# Covering a β-sheet on holo-[acyl-carrier-protein] synthase

The face of a β-sheet is an awkward thing to bind. On bacterial holo-[acyl-carrier-protein] synthase, the site in question mixes greasy leucine, isoleucine and phenylalanine side chains with small alanines and polar serines and threonines. A partner has to cover the nonpolar patches while accommodating the hydroxyls and backbone groups among them.

The target's sequence is: MSLATGIDITAIDRFIGKSVDAAFLERLLTDTERRECLALPNIDRQVAMRFAAKEAVMKALGTGWDKGVGWHDIEILRDSAALGVGCATLRVGLCGKARELAGNRSVLLSVSHTGAFAAAFVTMESC

The starting design, an 82-residue minibinder, is: MRPILRVRVNVTVNISPEGVSAHHVMTLVDEDGDTAVLEVRLSAFTEAVVERQRQHLAEIKERLAAEGIEMEGEVIVRRRYQ

The two are predicted to dock like this:
């Protein structure tokens, strides 16, 4: 079976004002994600990166948010094994419906940004 | 209204006695010239991945075009026999 991919590119300025809205953050992010974003500079960028990553995962799954996958089923966290490297590496955790749709596939994520955009590239592959 | 963004996605498929791999590189350049590079490397079992990668690039290009984002890109095949 197969390689699936998803890409999302999101303007960071979409999150200006929203990153201070607790209800918005709680709807989009898990508690762990929210704590990680708030501990970093440029909260709008950090939120945009996770939004783009979650969108990219959804696209790779081939489904929409209205098909039973929740925002909290996809968790985008800093990779603690990369501490002390000086750059942030993000990883994907799946649970619930998202893990069910992904099956046993491995999920690979790359996330980056410019001054204006956050971007994510997701690949899923079978063993 | 939306900032101009240039996007390039290249997939390099390496075929060797050790196996077949695909290296995806996406580059974004915004209108200020600021650049982002995203990379994913995959292992594959057969050369069939080349055709699937071409199909995937076409699909991605269509999806980005629907959002007003123009994408360039290609699949590059490299072979090493020894």
């Amino acid at each position: 079976m197969s390689l699936a991919t998803g890409i999302d590119i999101t303007a960071i300025d979409r999150f200006i004002g929203k990153s201070v809205d607790a209800a918005f953050l709680e709807r989009l992010l898990t508690d762990t994600e929210r704590r990680e974003c708030l501990a970093l500079p440029n909260i709008d960028r950090q939120v945009a990166m996770r939004f783009a990553a979650k969108e990219a995962v959804m696209k790779a799954l081939g489904t929409g948010w209205d098909k039973g996958v929740g925002w909290h089923d996809i968790e985008i966290l800093r990779d603690s094994a990369a501490l002390g490297v000086g750059c942030a590496t993000l990883r994907v955790g799946l649970c619930g419906k998202a893990r069910e749709l992904a099956g046993n596939r491995s999920v690979l994520l790359s996330v980056s940004h410019t001054g204006a955009f956050a971007a994510a590239f997701v690949t899923m592959e079978s063993c | 209204m939306r900032p101009i963004l240039r996007v390039r996605v290249n997939v390099t498929v390496n075929i060797s006695p050790e196996g077949v791999s695909a290296h995806h590189v996406m580059t974004l350049v915004d209108e200020d010239g600021d650049t982002a590079v995203l990379e994913v490397r995959l292992s594959a079992f057969t050369e069939a991945v080349v055709e699937r990668q071409r199909q995937h690039l076409a699909e991605i290009k269509e999806r980005l075009a629907a959002e007003g984002i123009e994408m360039e890109g290609e699949v590059i095949v490299r072979r090493r026999y020894q």

Nothing here has been tested at the bench: both the structures and the effects on binding are a model's predictions. Each trial makes one replacement in the binder and is compared with the reference, the best design up to that point.

## The sheet face and its rim

The first trial is L38S. Leu38, on the binder's third strand, lies across the target's Ser110, Val111 and Ser112 and reaches Ala119, Ala120 and Phe121 on the neighboring strand. Predicted affinity falls sharply. The serine only grazes the first of these stretches and misses the second, so it probably leaves a gap where leucine buries nonpolar surface.

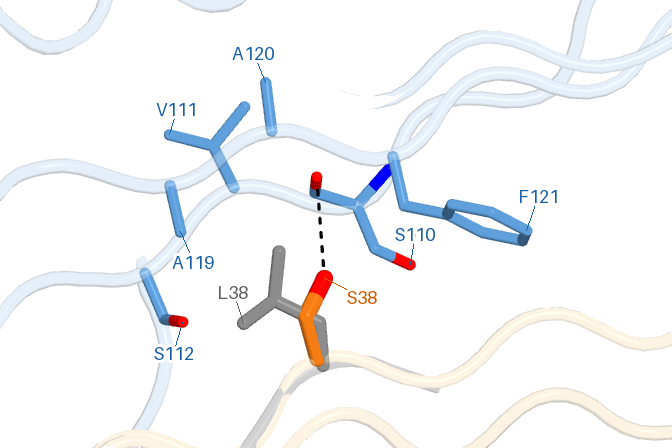
L38S beside target Ser110 to Ser112 and Ala119 to Phe121, with the old side chain in gray, the new one in orange and target residues in blue. Throughout, dashed lines are the polar contacts of just the one model drawn; only those that persist from model to model count as bonds in the text.

L28R puts a charge on the second strand, where Leu28 rests against the target's Ile9 and Ala119. The design ranks about level with the reference. Arginine reaches target Ala116 instead, and the binder settles differently, losing the hydrogen bond from its Asp30 to target Thr114. New contacts, including binder Val9 with target Ile9, may compensate.

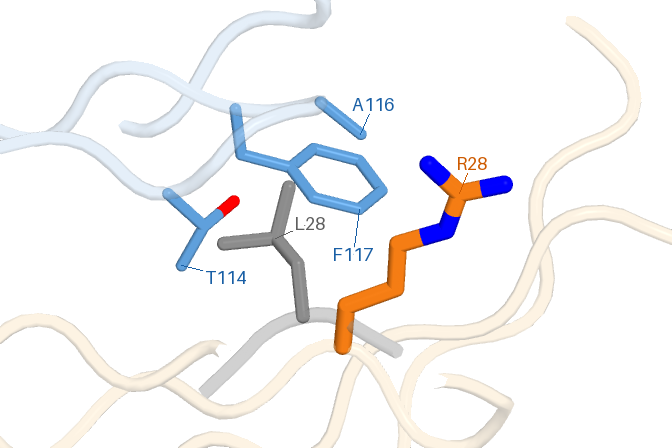
L28R near target Thr114, Ala116 and Phe117, with the old binder superimposed on the new pose.

R2W changes the binder's N-terminal loop, where Arg2 has no lasting contact with the target. Predicted affinity holds steady. Tryptophan finds no partner either, and a large hydrophobic group presumably offers little without a surface to cover.

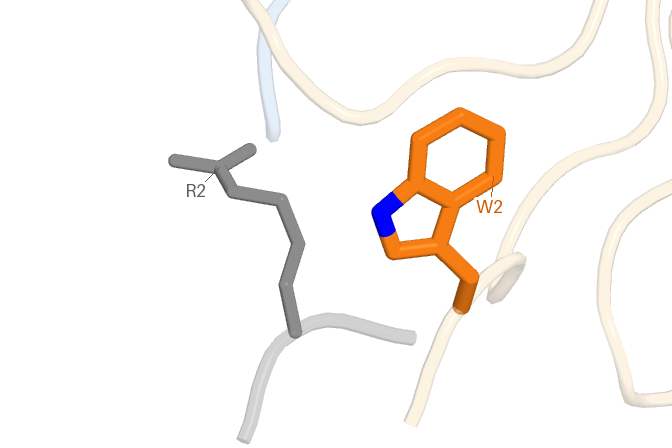
R2W, with the old binder superimposed on the new pose and no target residue near enough to draw.

Back on the third strand, V40L lengthens a side chain that touches the target's Leu108 and Thr123. The ranking is essentially unchanged. Leucine spreads onto target Leu109, Ser110, Phe121 and Val122 as well, but binder Glu67 loses its salt bridge to target Lys59, and binder Ile69 leaves target Ile9. The gains and losses may cancel, and the starting design remains the reference.

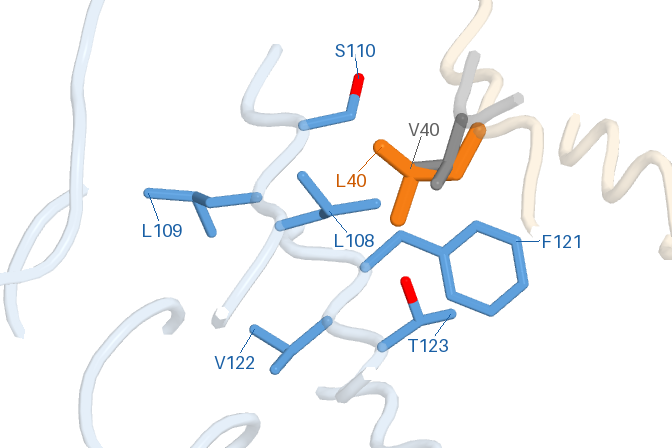
V40L among target Leu108 to Ser110 and Phe121 to Thr123.

## The helix over the target's first strand

Ile60, in the binder's helix, sits against the target's Ile7, and I60L moves its branch point. The result is neither a better nor a poorer predicted binder. Leucine still meets Ile7, suggesting that either shape can cover it, although a few contacts elsewhere drop away.

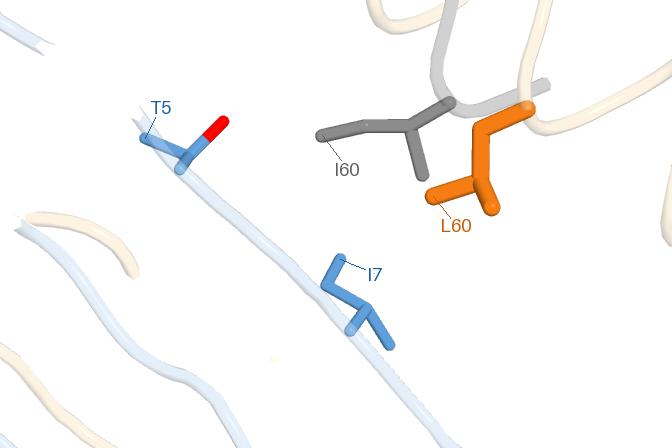
I60L beside target Thr5 and Ile7.

A turn further along, L64F replaces a leucine that only brushes the target's Ile9. Predicted affinity stays about where it was. The ring covers both Ile7 and Ile9 of the target, but the contacts made by binder Glu67 and Ile69 disappear, perhaps offsetting the extra burial.

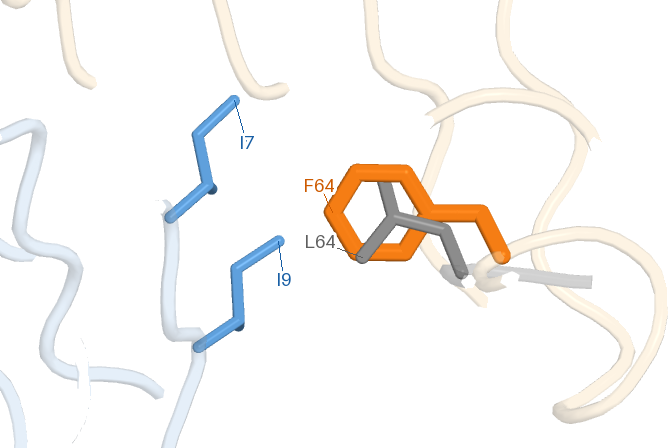
L64F next to target Ile7 and Ile9.

## Around the two N-termini

P3Q alters the binder's opening loop at a proline that makes no steady contact with the target. This design is a better predicted binder and becomes the reference. Gln3 itself only skims target Phe117, but its neighbors rearrange. Binder Arg2 now lies against target Ala116 and Phe117, and binder Ile4 meets target Ile9. Meanwhile binder Leu5 gives up target Ile9 and Phe117, and Leu28 leaves target Ala119. Proline restricts the backbone, so removing it may let the loop settle more comfortably.

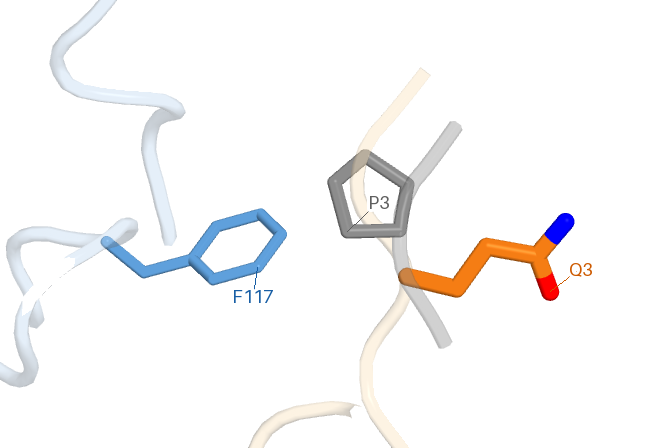
P3Q near target Phe117.

In the helix, H56N shortens a histidine that now makes only glancing contact with the target's Leu3 and Thr5. The design ranks higher, and Asn56 is carried forward alongside Gln3. Asparagine touches the same residues just as lightly, so the contacts do not explain the gain.

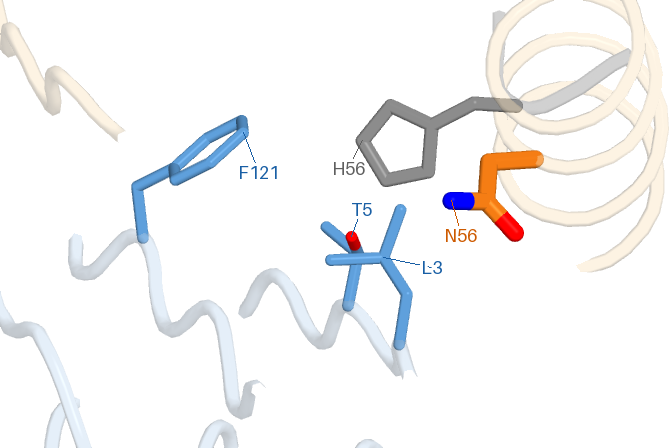
H56N with target Leu3, Thr5 and Phe121.

R52W replaces a helix arginine that donates a hydrogen bond to the backbone of target Leu3. Predicted affinity falls. Tryptophan lies against the target's Met1 and Ser2 instead, and the hydrogen bond is gone. A chain end is often mobile, which could make leaning on it a poor exchange for a backbone bond.

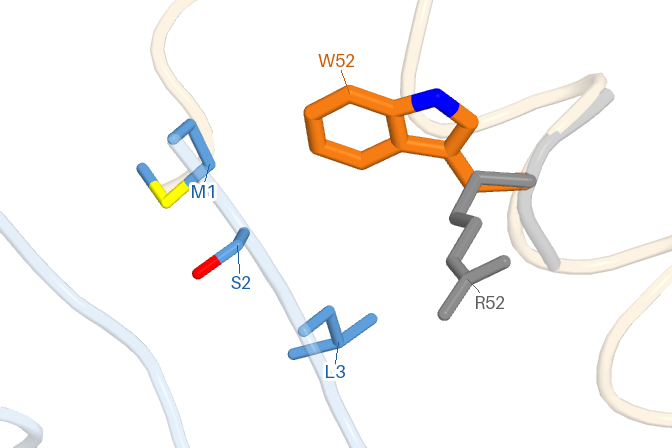
R52W beside target Met1, Ser2 and Leu3.

One turn earlier, V49L extends a valine that just reaches the target's Leu3. Predicted affinity rises, and this replacement joins the reference. Leu49 now makes firm contact with Leu3, as does binder Phe45. Hydrogen bonds also appear from binder Gln53 to target Thr5 and from binder Asn56 to the backbone of Leu3. The longer side chain probably completes a small hydrophobic cluster, holding the target's N-terminal segment where the helix's amides can reach it.

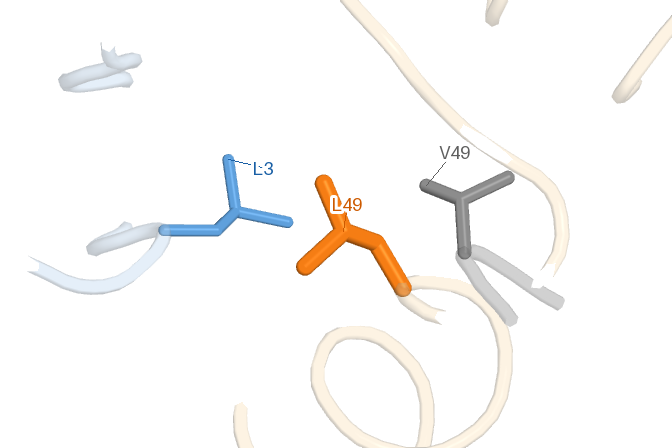
V49L against target Leu3.

## The strands and the helix beside them

L38W tries a large aromatic group where the binder's leucine spans target Ser110 to Ser112 and Ala119 to Phe121. It is a poorer predicted binder. Tryptophan keeps Ser110, Ser112, Ala119 and Phe121 but loses Val111 and Ala120, while binder Met26 comes off target Ile7 and Ile9. The ring may be too bulky to let the two sheets sit close.

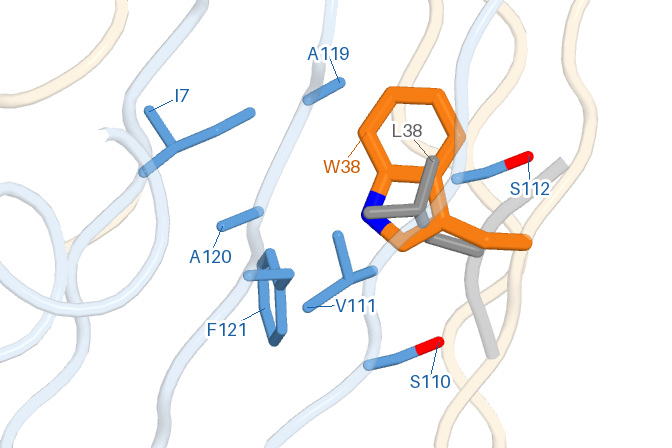
L38W with target Ile7, Ser110 to Ser112 and Ala119 to Phe121.

I60V trims the helix residue that, in the present reference, contacts both Thr5 and Ile7 of the target. The ranking hardly moves. Valine keeps both partners, which, together with the leucine result, suggests a position tolerant of different aliphatic shapes. Elsewhere, binder Ile69 regains target Ile9, while binder Glu67 comes near the like-charged target Asp8.

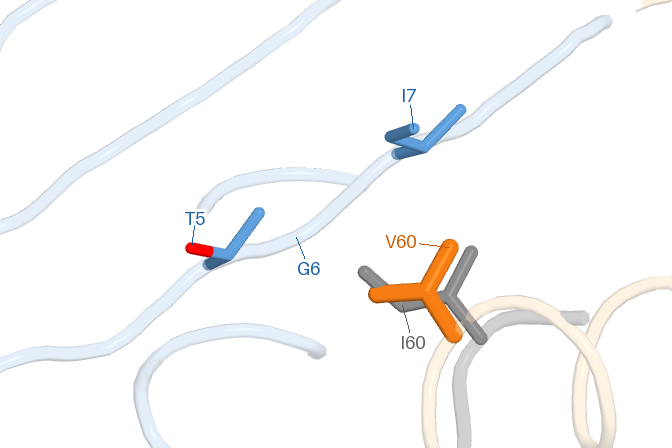
I60V over target Thr5, Gly6 and Ile7.

L38E offers a carboxylate to the target's Ser110 and Ser112, both part of the patch under Leu38. The design ranks far lower. Glutamate does form hydrogen bonds, to Ser110 and to the backbone of Ser112, but it abandons Ala119, Ala120 and Phe121. The bond from binder Asn56 to target Leu3 is also lost. The new bonds probably cannot repay the cost of removing a charge from water and giving up nonpolar contact.

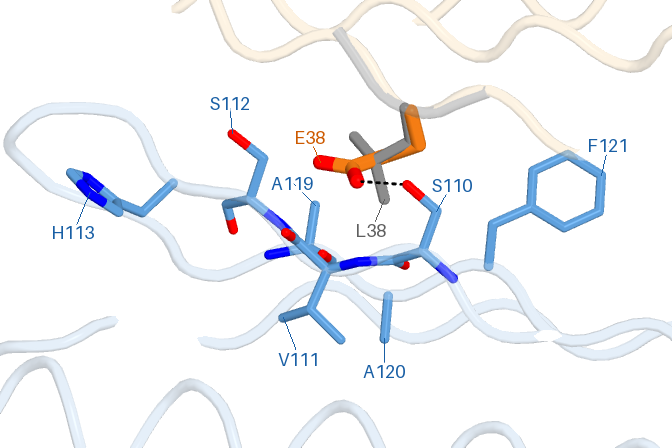
L38E among target Ser110 to His113 and Ala119 to Phe121.

On the binder's first strand, R8K swaps out an arginine that has no regular partner on the target. Predicted affinity is much the same. Lysine also stays clear of the target and preserves the charge, so little effect would be expected.

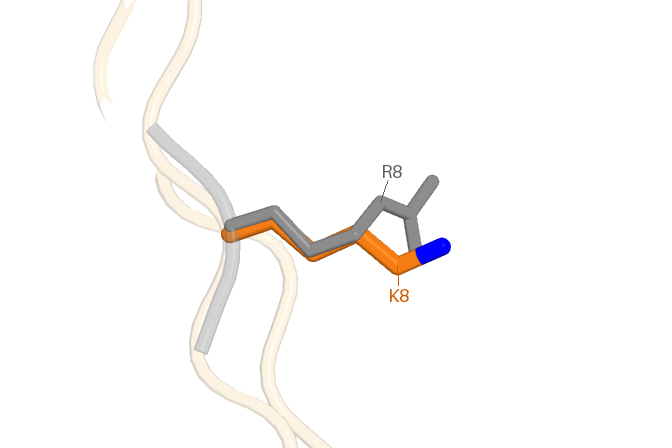
R8K, with no target residue close enough to be shown.

## The loop and the third strand

Q3M revisits the binder's loop, where Gln3 lightly touches target Phe117. The design ranks alongside the reference, which keeps its glutamine. Methionine makes fuller contact with Phe117, and the binder repositions: its Leu5 returns to that ring, while its Arg2 and Ile4 lose the contacts gained earlier. Since such different side chains do equally well here, the earlier improvement probably owes more to losing proline than to gaining glutamine.

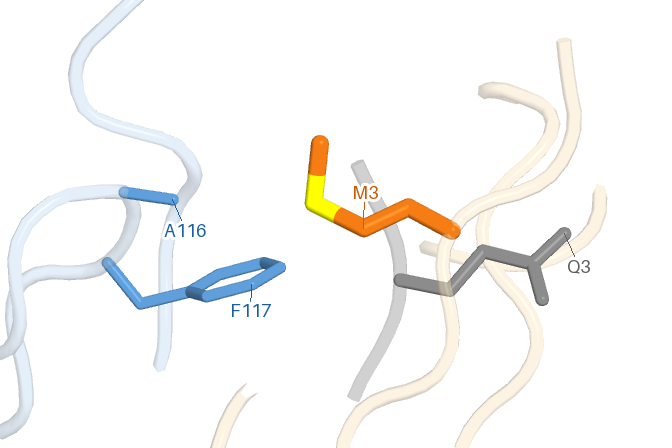
Q3M near target Ala116 and Phe117.

L38V puts a shorter hydrophobic side chain in place of the leucine bridging the target's Ser110 and Phe121 strands. Predicted affinity drops. Valine holds Ser110, Val111, Ser112 and Phe121 but no longer reaches Ala119 or Ala120, and binder Met26 loses target Ile9. It seems too short to fill the space.

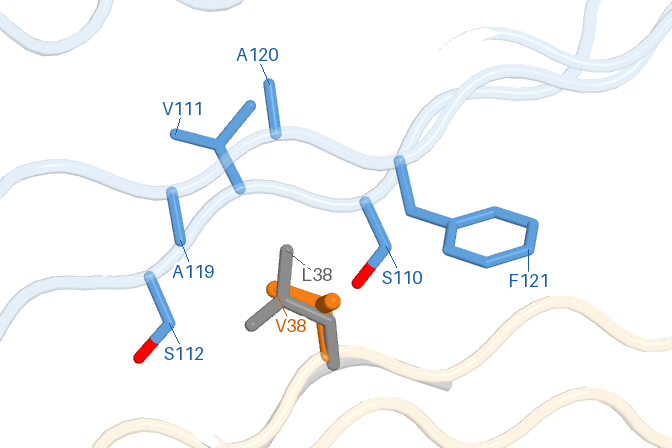
L38V over target Ser110 to Ser112 and Ala119 to Phe121.

Next door, V37L enlarges a residue that only skirts target Ser112. There is no appreciable change in predicted affinity, and leucine's contact is equally faint. Side chains alternate sides along a strand, so this one likely points away from the surface that binder Leu38 covers.

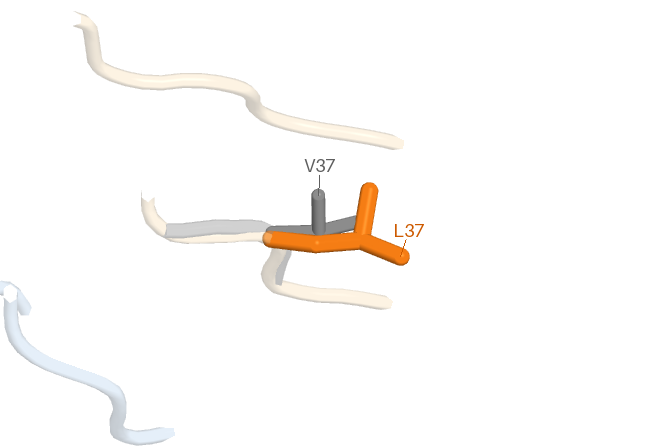
V37L, with no target residue within drawing distance.

L38I keeps the size and hydrophobicity of the leucine that covers target Ser110 to Ser112 and Ala119 to Phe121, changing only its branching. The result is a much poorer predicted binder. Isoleucine retains the whole patch except Phe121. Serine and glutamate, the other heavy losses here, also miss that ring, whereas tryptophan and valine keep it and lose less. Reaching Phe121 therefore appears important, though not sufficient.

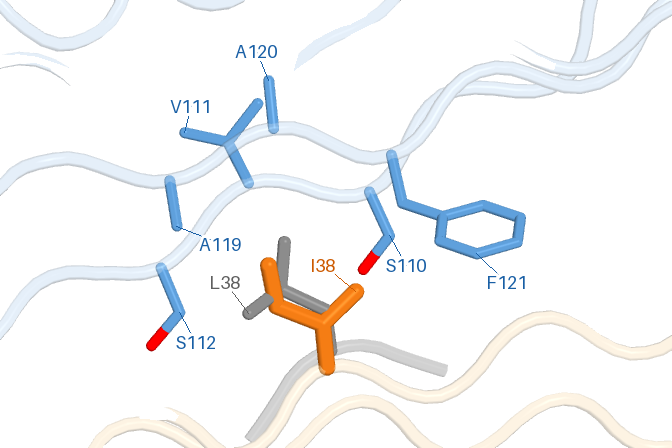
L38I with target Ser110 to Ser112 and Ala119 to Phe121.

## What this surface wants

The best design overall is P3Q+H56N+V49L, which ranks far above the start and has a confidently predicted interface.

Its sequence is: MRQILRVRVNVTVNISPEGVSAHHVMTLVDEDGDTAVLEVRLSAFTEALVERQRQNLAEIKERLAAEGIEMEGEVIVRRRYQ

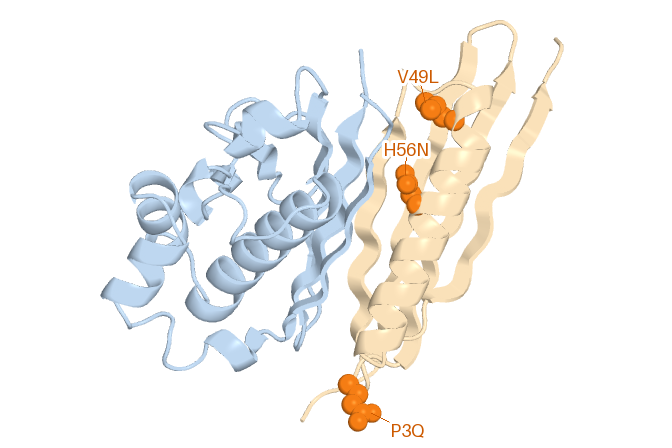
The final complex, with the target in pale blue, the binder in pale orange and the side chains that differ from the start as orange spheres.

Above all, the predictions favor leucine at binder position 38, the only residue tried there that spans target Ser110 to Ser112 and Ala119 to Phe121 in full. Around it, binder Met26, Val40 and Leu42 cover the target's Ile7, Ile9, Leu108, Phe121 and Thr123. Binder Asp30 and Asp34 form hydrogen bonds to the target's Thr114 and Gly115, and the backbones of binder Glu39 and Ala44 bond to target Ser110 and Glu125. Of these supporting positions only 40 is varied, and it accepts leucine too.

Along the helix, the predictions favor leucine at 49 to reach target Leu3, asparagine over histidine at 56, and any of the aliphatic residues tried at 60 over target Ile7. In the binder's opening loop they favor glutamine or methionine at position 3. Extra contact at 40 or 64 brings no predicted gain.

The choices to avoid, by the same predictions, are proline at binder position 3, tryptophan in place of Arg52, and a polar, charged, oversized or β-branched residue at 38.